How can a small protein grip a surface where oily side chains and negative charges lie side by side? Covering the oily groups shields them from water, which is favorable, but covering a carboxylate is costly unless it gains a polar partner. This is the problem posed by a site on a bacterial MobA/VirD2-like nuclease domain-containing protein, made up of a helix and the loops around it.

Target sequence: MPIIKAISGKSPIRTVLTRVMDKRKTSENLLSGWNCTPFTVKDEMEVTKRLWGKNGGRTYKHFIQSFAKDENISPEQAHQIAYQLAEALPEWADFEVLIATHTDTEYLHTHFIVNSVSYVDGHKLQQSRDELQNMKDQSDHLYREMMVNQ

Starting design, a helical minibinder of 90 residues: NEEENAKISAKILREGAVLLPEAQRLVAEWFEKLEKAGGEELERANKNYFRALEVLFITRAAMVKPSLPTFRERFKAAKEEAKELEAGLQ

All structures and binding effects here are computed rather than measured, so they may be mistaken. Each mutant is made from the best design so far and compared with it.

## Mutant 1: R60M

What happens when R60, in the binder's second helix, becomes methionine?

Prediction: R60M ranks far lower than the starting design. The arginine forms salt bridges with target E44 and E96 and a hydrogen bond to the backbone of target N35. Methionine is also long and flexible, but it has no charge and donates no hydrogen bond, and the mutant cannot be placed reliably on the target. This suggests that pairing with the acidic patch helps anchor the binder.

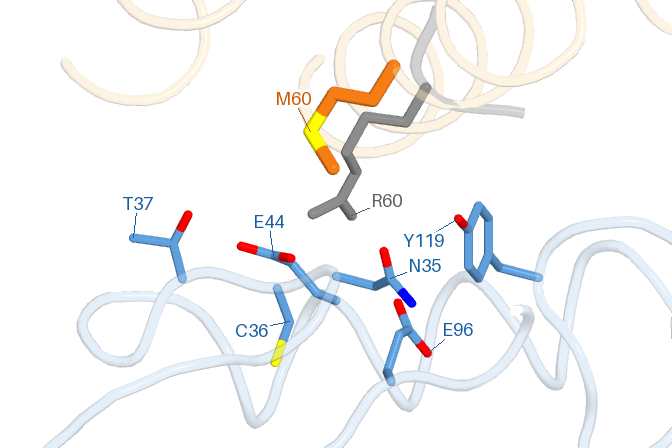
R60M beside target N35, E44 and E96, with the old side chain in gray, the new one in orange and target residues in blue. These views use one predicted model apiece and draw its polar contacts as dashes; the text follows the consensus of the predictions, so the two can differ.

## Mutant 2: Y49F

How does the design respond to Y49F, which removes a hydroxyl from the second helix?

Prediction: The mutation is predicted to destabilize the complex, so Y49 stays. Both rings rest against target T40 and D43, but only tyrosine donates a hydrogen bond to D43. Since the packing partners are unchanged, losing that bond is the likely cost.

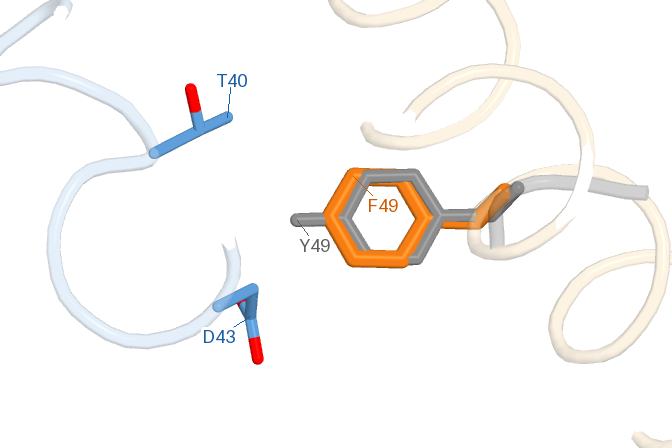
Y49F with target T40 and D43.

## Mutant 3: R74W

What does R74W, an exchange of charge for aromatic bulk in the third helix, do?

Prediction: It is predicted to stabilize the complex greatly, and this mutant becomes the best design so far. Arginine only grazes target L51, whereas tryptophan lies against both L51 and W52. Its broad indole ring probably covers this hydrophobic pair in a way that a slender, charged side chain cannot.

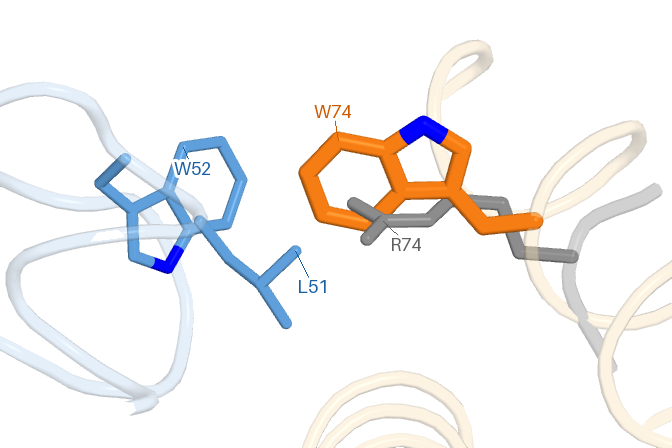
R74W with target L51 and W52.

## Mutant 4: W74F

How does phenylalanine compare at the same binder position, in W74F?

Prediction: This mutant ranks far lower, and W74 is kept. Phenylalanine holds no lasting contact with target L51, W52 or anything else on that chain. Being aromatic is apparently not enough, and the position seems to need the reach of tryptophan's fused rings.

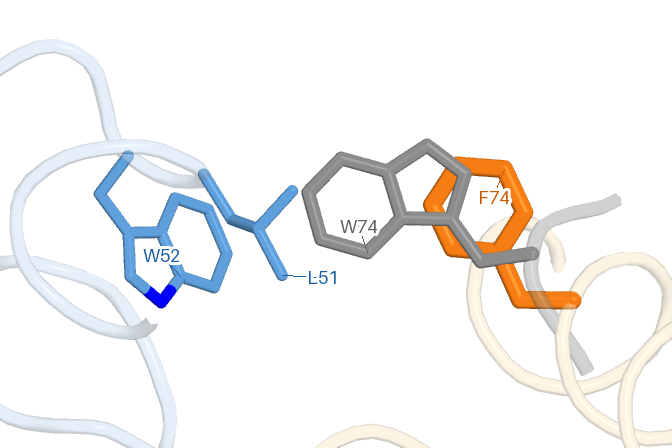
W74F with target L51 and W52.

## Mutant 5: L53K

What follows when L53K puts a positive charge in the second helix?

Prediction: L53K is predicted to destabilize the complex severely and is dropped. Leucine sits against target D43 and V47. Lysine might seem a natural partner for the aspartate, yet the mutant has no dependable binding arrangement. A plausible reason is that V47 loses a branched hydrophobic neighbor while a charge is pushed into a sheltered spot.

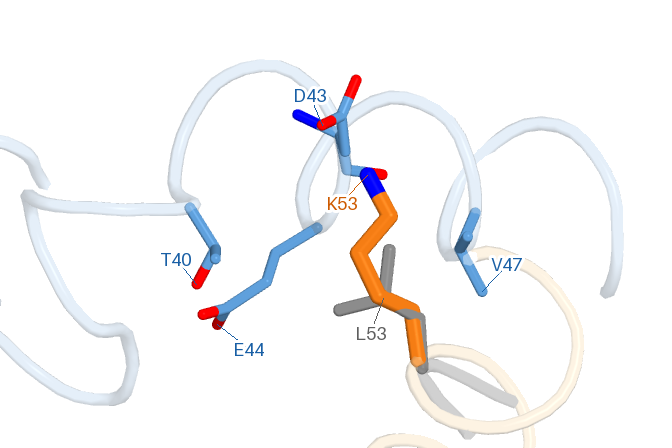
L53K laid onto the earlier design's pose, with target T40, D43, E44 and V47.

## Mutant 6: A28G and T70V

What is the joint effect of A28G in the first helix and T70V in the third?

Prediction: The pair ranks higher, and both mutations carry forward. Binder position 28 has no consistent contact with the target in either form. Nor does binder T70, but valine, with a methyl in place of the hydroxyl, settles against target W52. That hydrophobic contact could explain the gain, although neither mutation is tested alone.

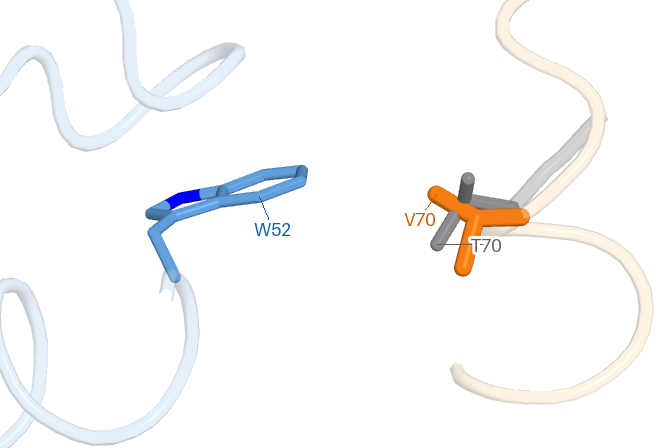
T70V with target W52.

## Mutant 7: F50N and F57R

What if two phenylalanines in the second helix turn polar, through F50N and F57R?

Prediction: The ranking is essentially unchanged, and neither mutation is adopted. Binder F50 packs against target D43 and V47, while asparagine merely brushes target V47 and R50. Binder F57 spans target V47, T48, L51, W52 and Y119. Arginine keeps only V47 of these, but adds salt bridges to target E44 and E96 and a hydrogen bond to the N35 backbone.

Elsewhere, binder I58 meets target L51, binder R60 loses its salt bridge to target E44, and binder V64 leaves target Y119. The new arginine seems partly to take over the job of R60, and the gains and losses may cancel.

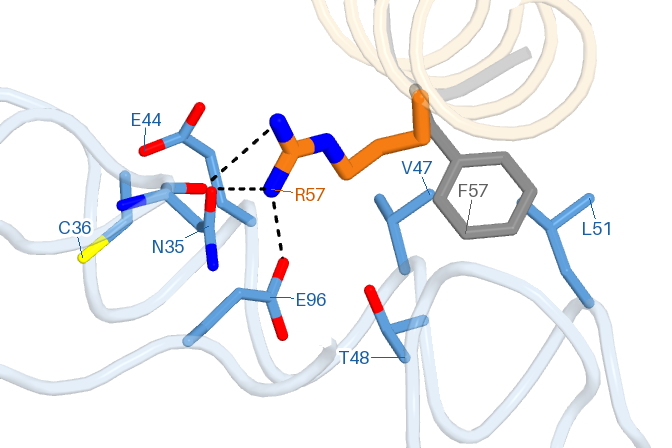
F57R with target N35, E44, V47 and E96.

## Mutant 8: A61S

How does A61S, which adds a hydroxyl in the second helix, fare?

Prediction: It ranks lower, so alanine remains. Serine preserves the contact with target Y119 and adds a hydrogen bond to its backbone, so the contacts alone do not explain the decline. Perhaps the new bond fails to repay the cost of taking the hydroxyl out of water.

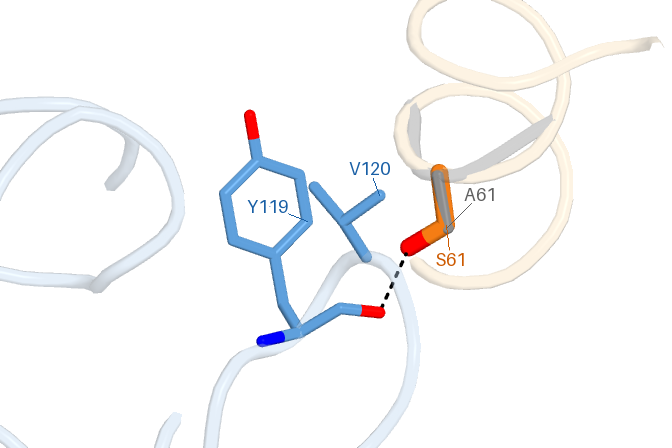
A61S with target Y119 and V120.

## Mutant 9: F71N

What comes of trading a ring for a small amide in the third helix, with F71N?

Prediction: The change is predicted to destabilize the complex and is set aside. Phenylalanine leans on target W52, while asparagine gives that up and forms a hydrogen bond to the backbone of target V120. Nonpolar cover for W52 appears to be worth more here than the polar link.

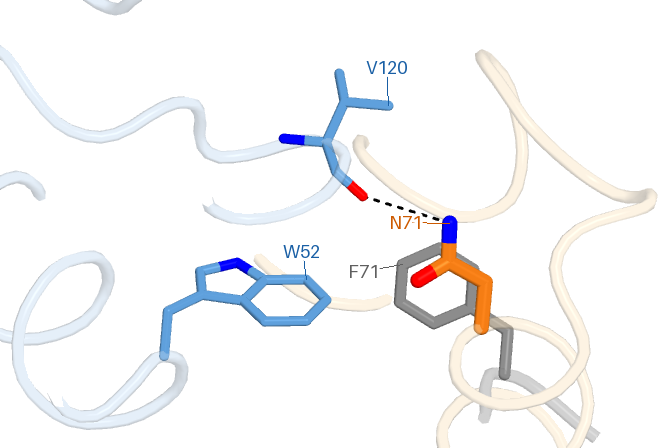
F71N with target W52 and V120.

## Mutant 10: Y49L

How does an aliphatic side chain serve at binder position 49, in Y49L?

Prediction: Y49L ranks far lower, and tyrosine is retained. No convincing complex emerges for the mutant. Leucine cannot make tyrosine's hydrogen bond to target D43, and it has no flat ring to lay against T40 and D43. The milder setback with Y49F, though on an earlier design, suggests that ring and hydroxyl both contribute.

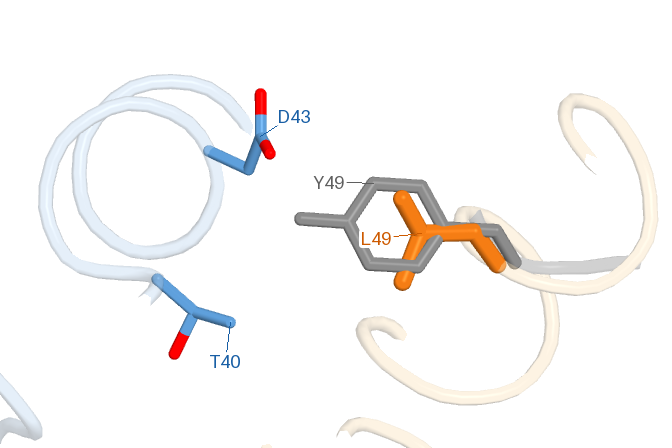
Y49L with target T40 and D43.

## Mutant 11: F57W and R60F

What happens when F57W and R60F make the second helix more aromatic?

Prediction: Together they are predicted to destabilize the complex greatly, and both are discarded. In the best design so far, binder F57 covers the patch around target V47, L51 and W52. Binder R60 has a salt bridge to target E44, a hydrogen bond to T37 and a contact with Y119. The mutant's placement is too uncertain to give new contacts. Losing the arginine could be enough, as R60M suggests, but crowding by tryptophan cannot be excluded.

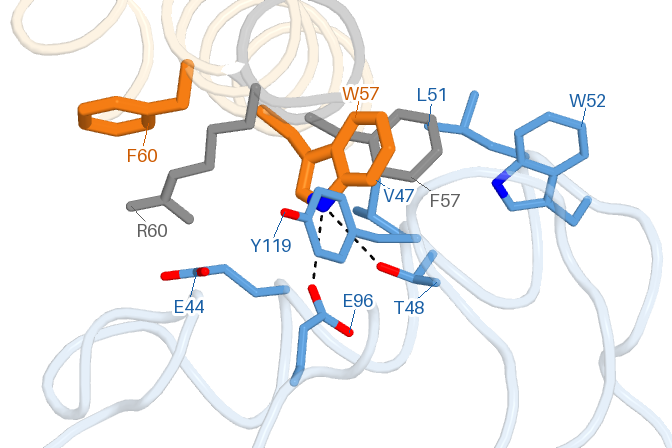
F57W and R60F with target E44, V47, L51, W52 and Y119.

## Mutant 12: F31L

What does replacing a ring with leucine do in the first helix, in F31L?

Prediction: The mutant ranks about level with the best design so far, which keeps F31. Either side chain rests against target F39, so this contact seems to need hydrophobic surface but not necessarily a ring.

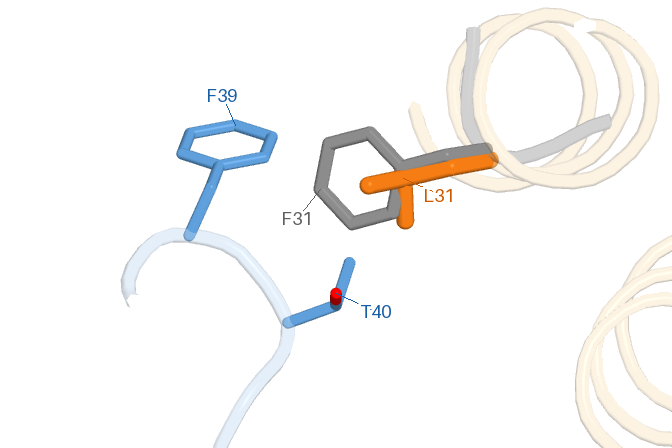
F31L with target F39 and T40.

## Mutant 13: F57I

How does a smaller, branched side chain fare at binder position 57, in F57I?

Prediction: F57I is predicted to stabilize the complex and joins the best design so far. Phenylalanine touches target V47, T48, L51, W52 and Y119, while isoleucine sits against just E44 and V47. Meanwhile, neighboring binder I58 gains contact with target L51. The compact side chain may let the helix seat more comfortably, so touching more residues need not mean a better fit.

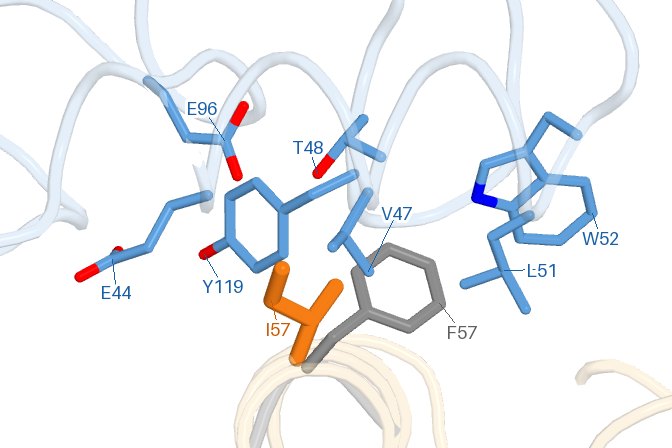
F57I with target E44, V47, T48, L51, W52 and Y119.

## Mutant 14: I57N and I58L

What results from changing these adjacent binder residues together, with I57N and I58L?

Prediction: The double mutant ranks lower, leaving both isoleucines in place. Asparagine still touches target V47 and gains a hydrogen bond to T48, but no longer packs against E44. Leucine at 58 maintains the contact with target L51. Burying a polar amide may be costly, though the altered shape at 58 could also matter.

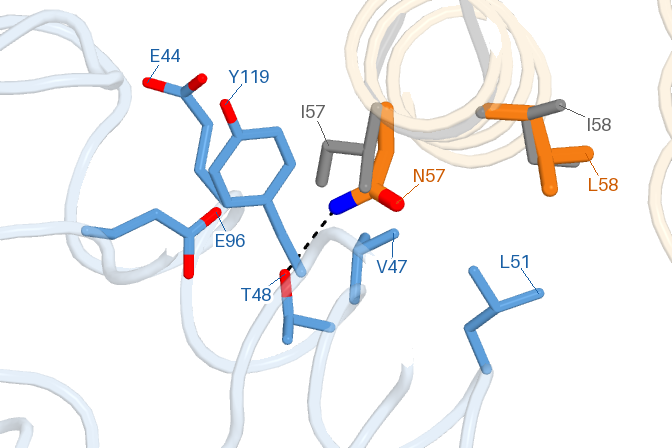
I57N and I58L with target E44, V47, T48 and L51.

## Mutant 15: Y49Q and E54M

How do Y49Q and E54M, both in the second helix, act in combination?

Prediction: They rank far lower and are not carried forward. Beforehand, binder Y49 engages target T40 and D43, and binder E54 lies against target L51. Afterward, no trustworthy bound structure is found. Glutamine can donate a hydrogen bond but has no ring, so the result fits the other losses at position 49, although the share due to E54M is unknown.

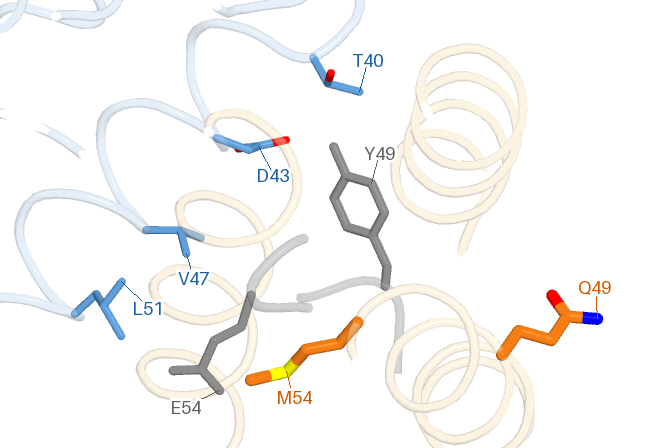
Y49Q and E54M laid onto the earlier design's pose, with target T40, D43, V47 and L51.

## Mutant 16: E54F and F71I

What if E54F adds a ring to the second helix while F71I removes one from the third?

Prediction: The predicted stability of the complex hardly changes, and the pair is not kept. At binder position 54, phenylalanine extends the contact from target L51 to V47 and R50 as well. Isoleucine at 71 still meets target W52. Both mutations may be neutral, or one may offset the other.

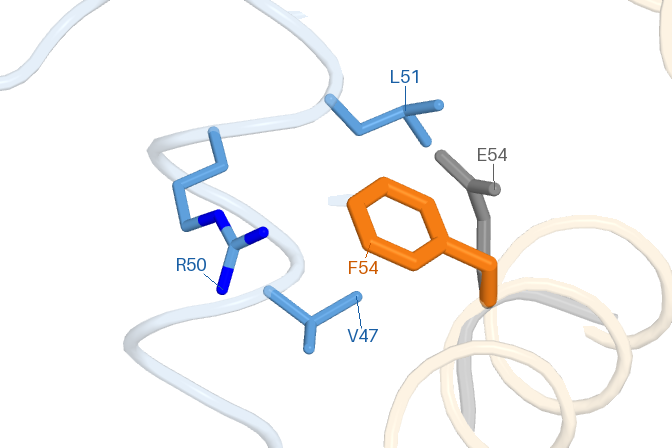
E54F with target V47, R50 and L51.

## What this target wants

The best design overall is mutant 13, which carries A28G, F57I, T70V and R74W. It ranks far higher than the starting design, and its interface is predicted with confidence.

Final sequence: NEEENAKISAKILREGAVLLPEAQRLVGEWFEKLEKAGGEELERANKNYFRALEVLIITRAAMVKPSLPVFREWFKAAKEEAKELEAGLQ

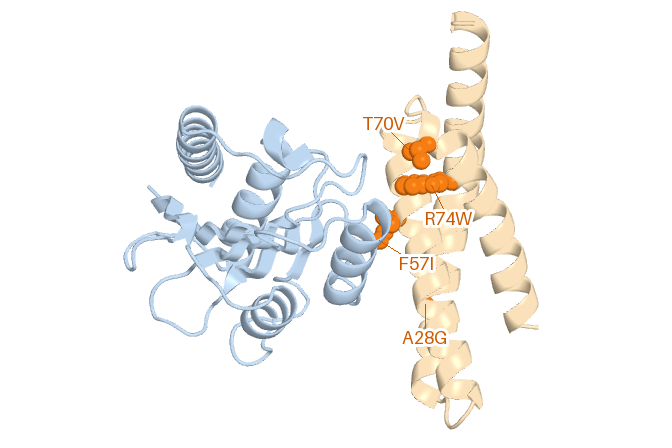
The whole final complex, with the target in pale blue, the binder in pale orange and side chains that differ from the start as orange spheres.

The predictions favor a second helix that gives the target's acids specific partners. Tyrosine at binder position 49 offers a ring and a hydrogen bond to target D43, and arginine at 60 pairs with target E44 while bonding to the loop at N35 and T37. Between them, branched hydrophobic side chains at 53, 57 and 58 cover target V47 and L51, alongside binder F50 and E54.

On the third helix, the predictions favor nonpolar cover for target L51 and W52. The clearest case is tryptophan at 74, supported by a hydrophobic residue at 71 and possibly valine at 70. Binder position 31 accepts phenylalanine or leucine against target F39, and alanine is preferred to serine at 61. Binder V64, K65 and L68 complete the modelled interface at target V120 and D121, including a salt bridge from K65 to D121, but their importance is untested.

The predictions argue against replacing binder Y49 or R60, shrinking W74 or putting lysine at 53. They also discourage giving up a nonpolar side chain just to gain a hydrogen bond, since the mutants with serine at 61, asparagine at 71 or asparagine at 57 (together with I58L) each make a new bond and still rank lower.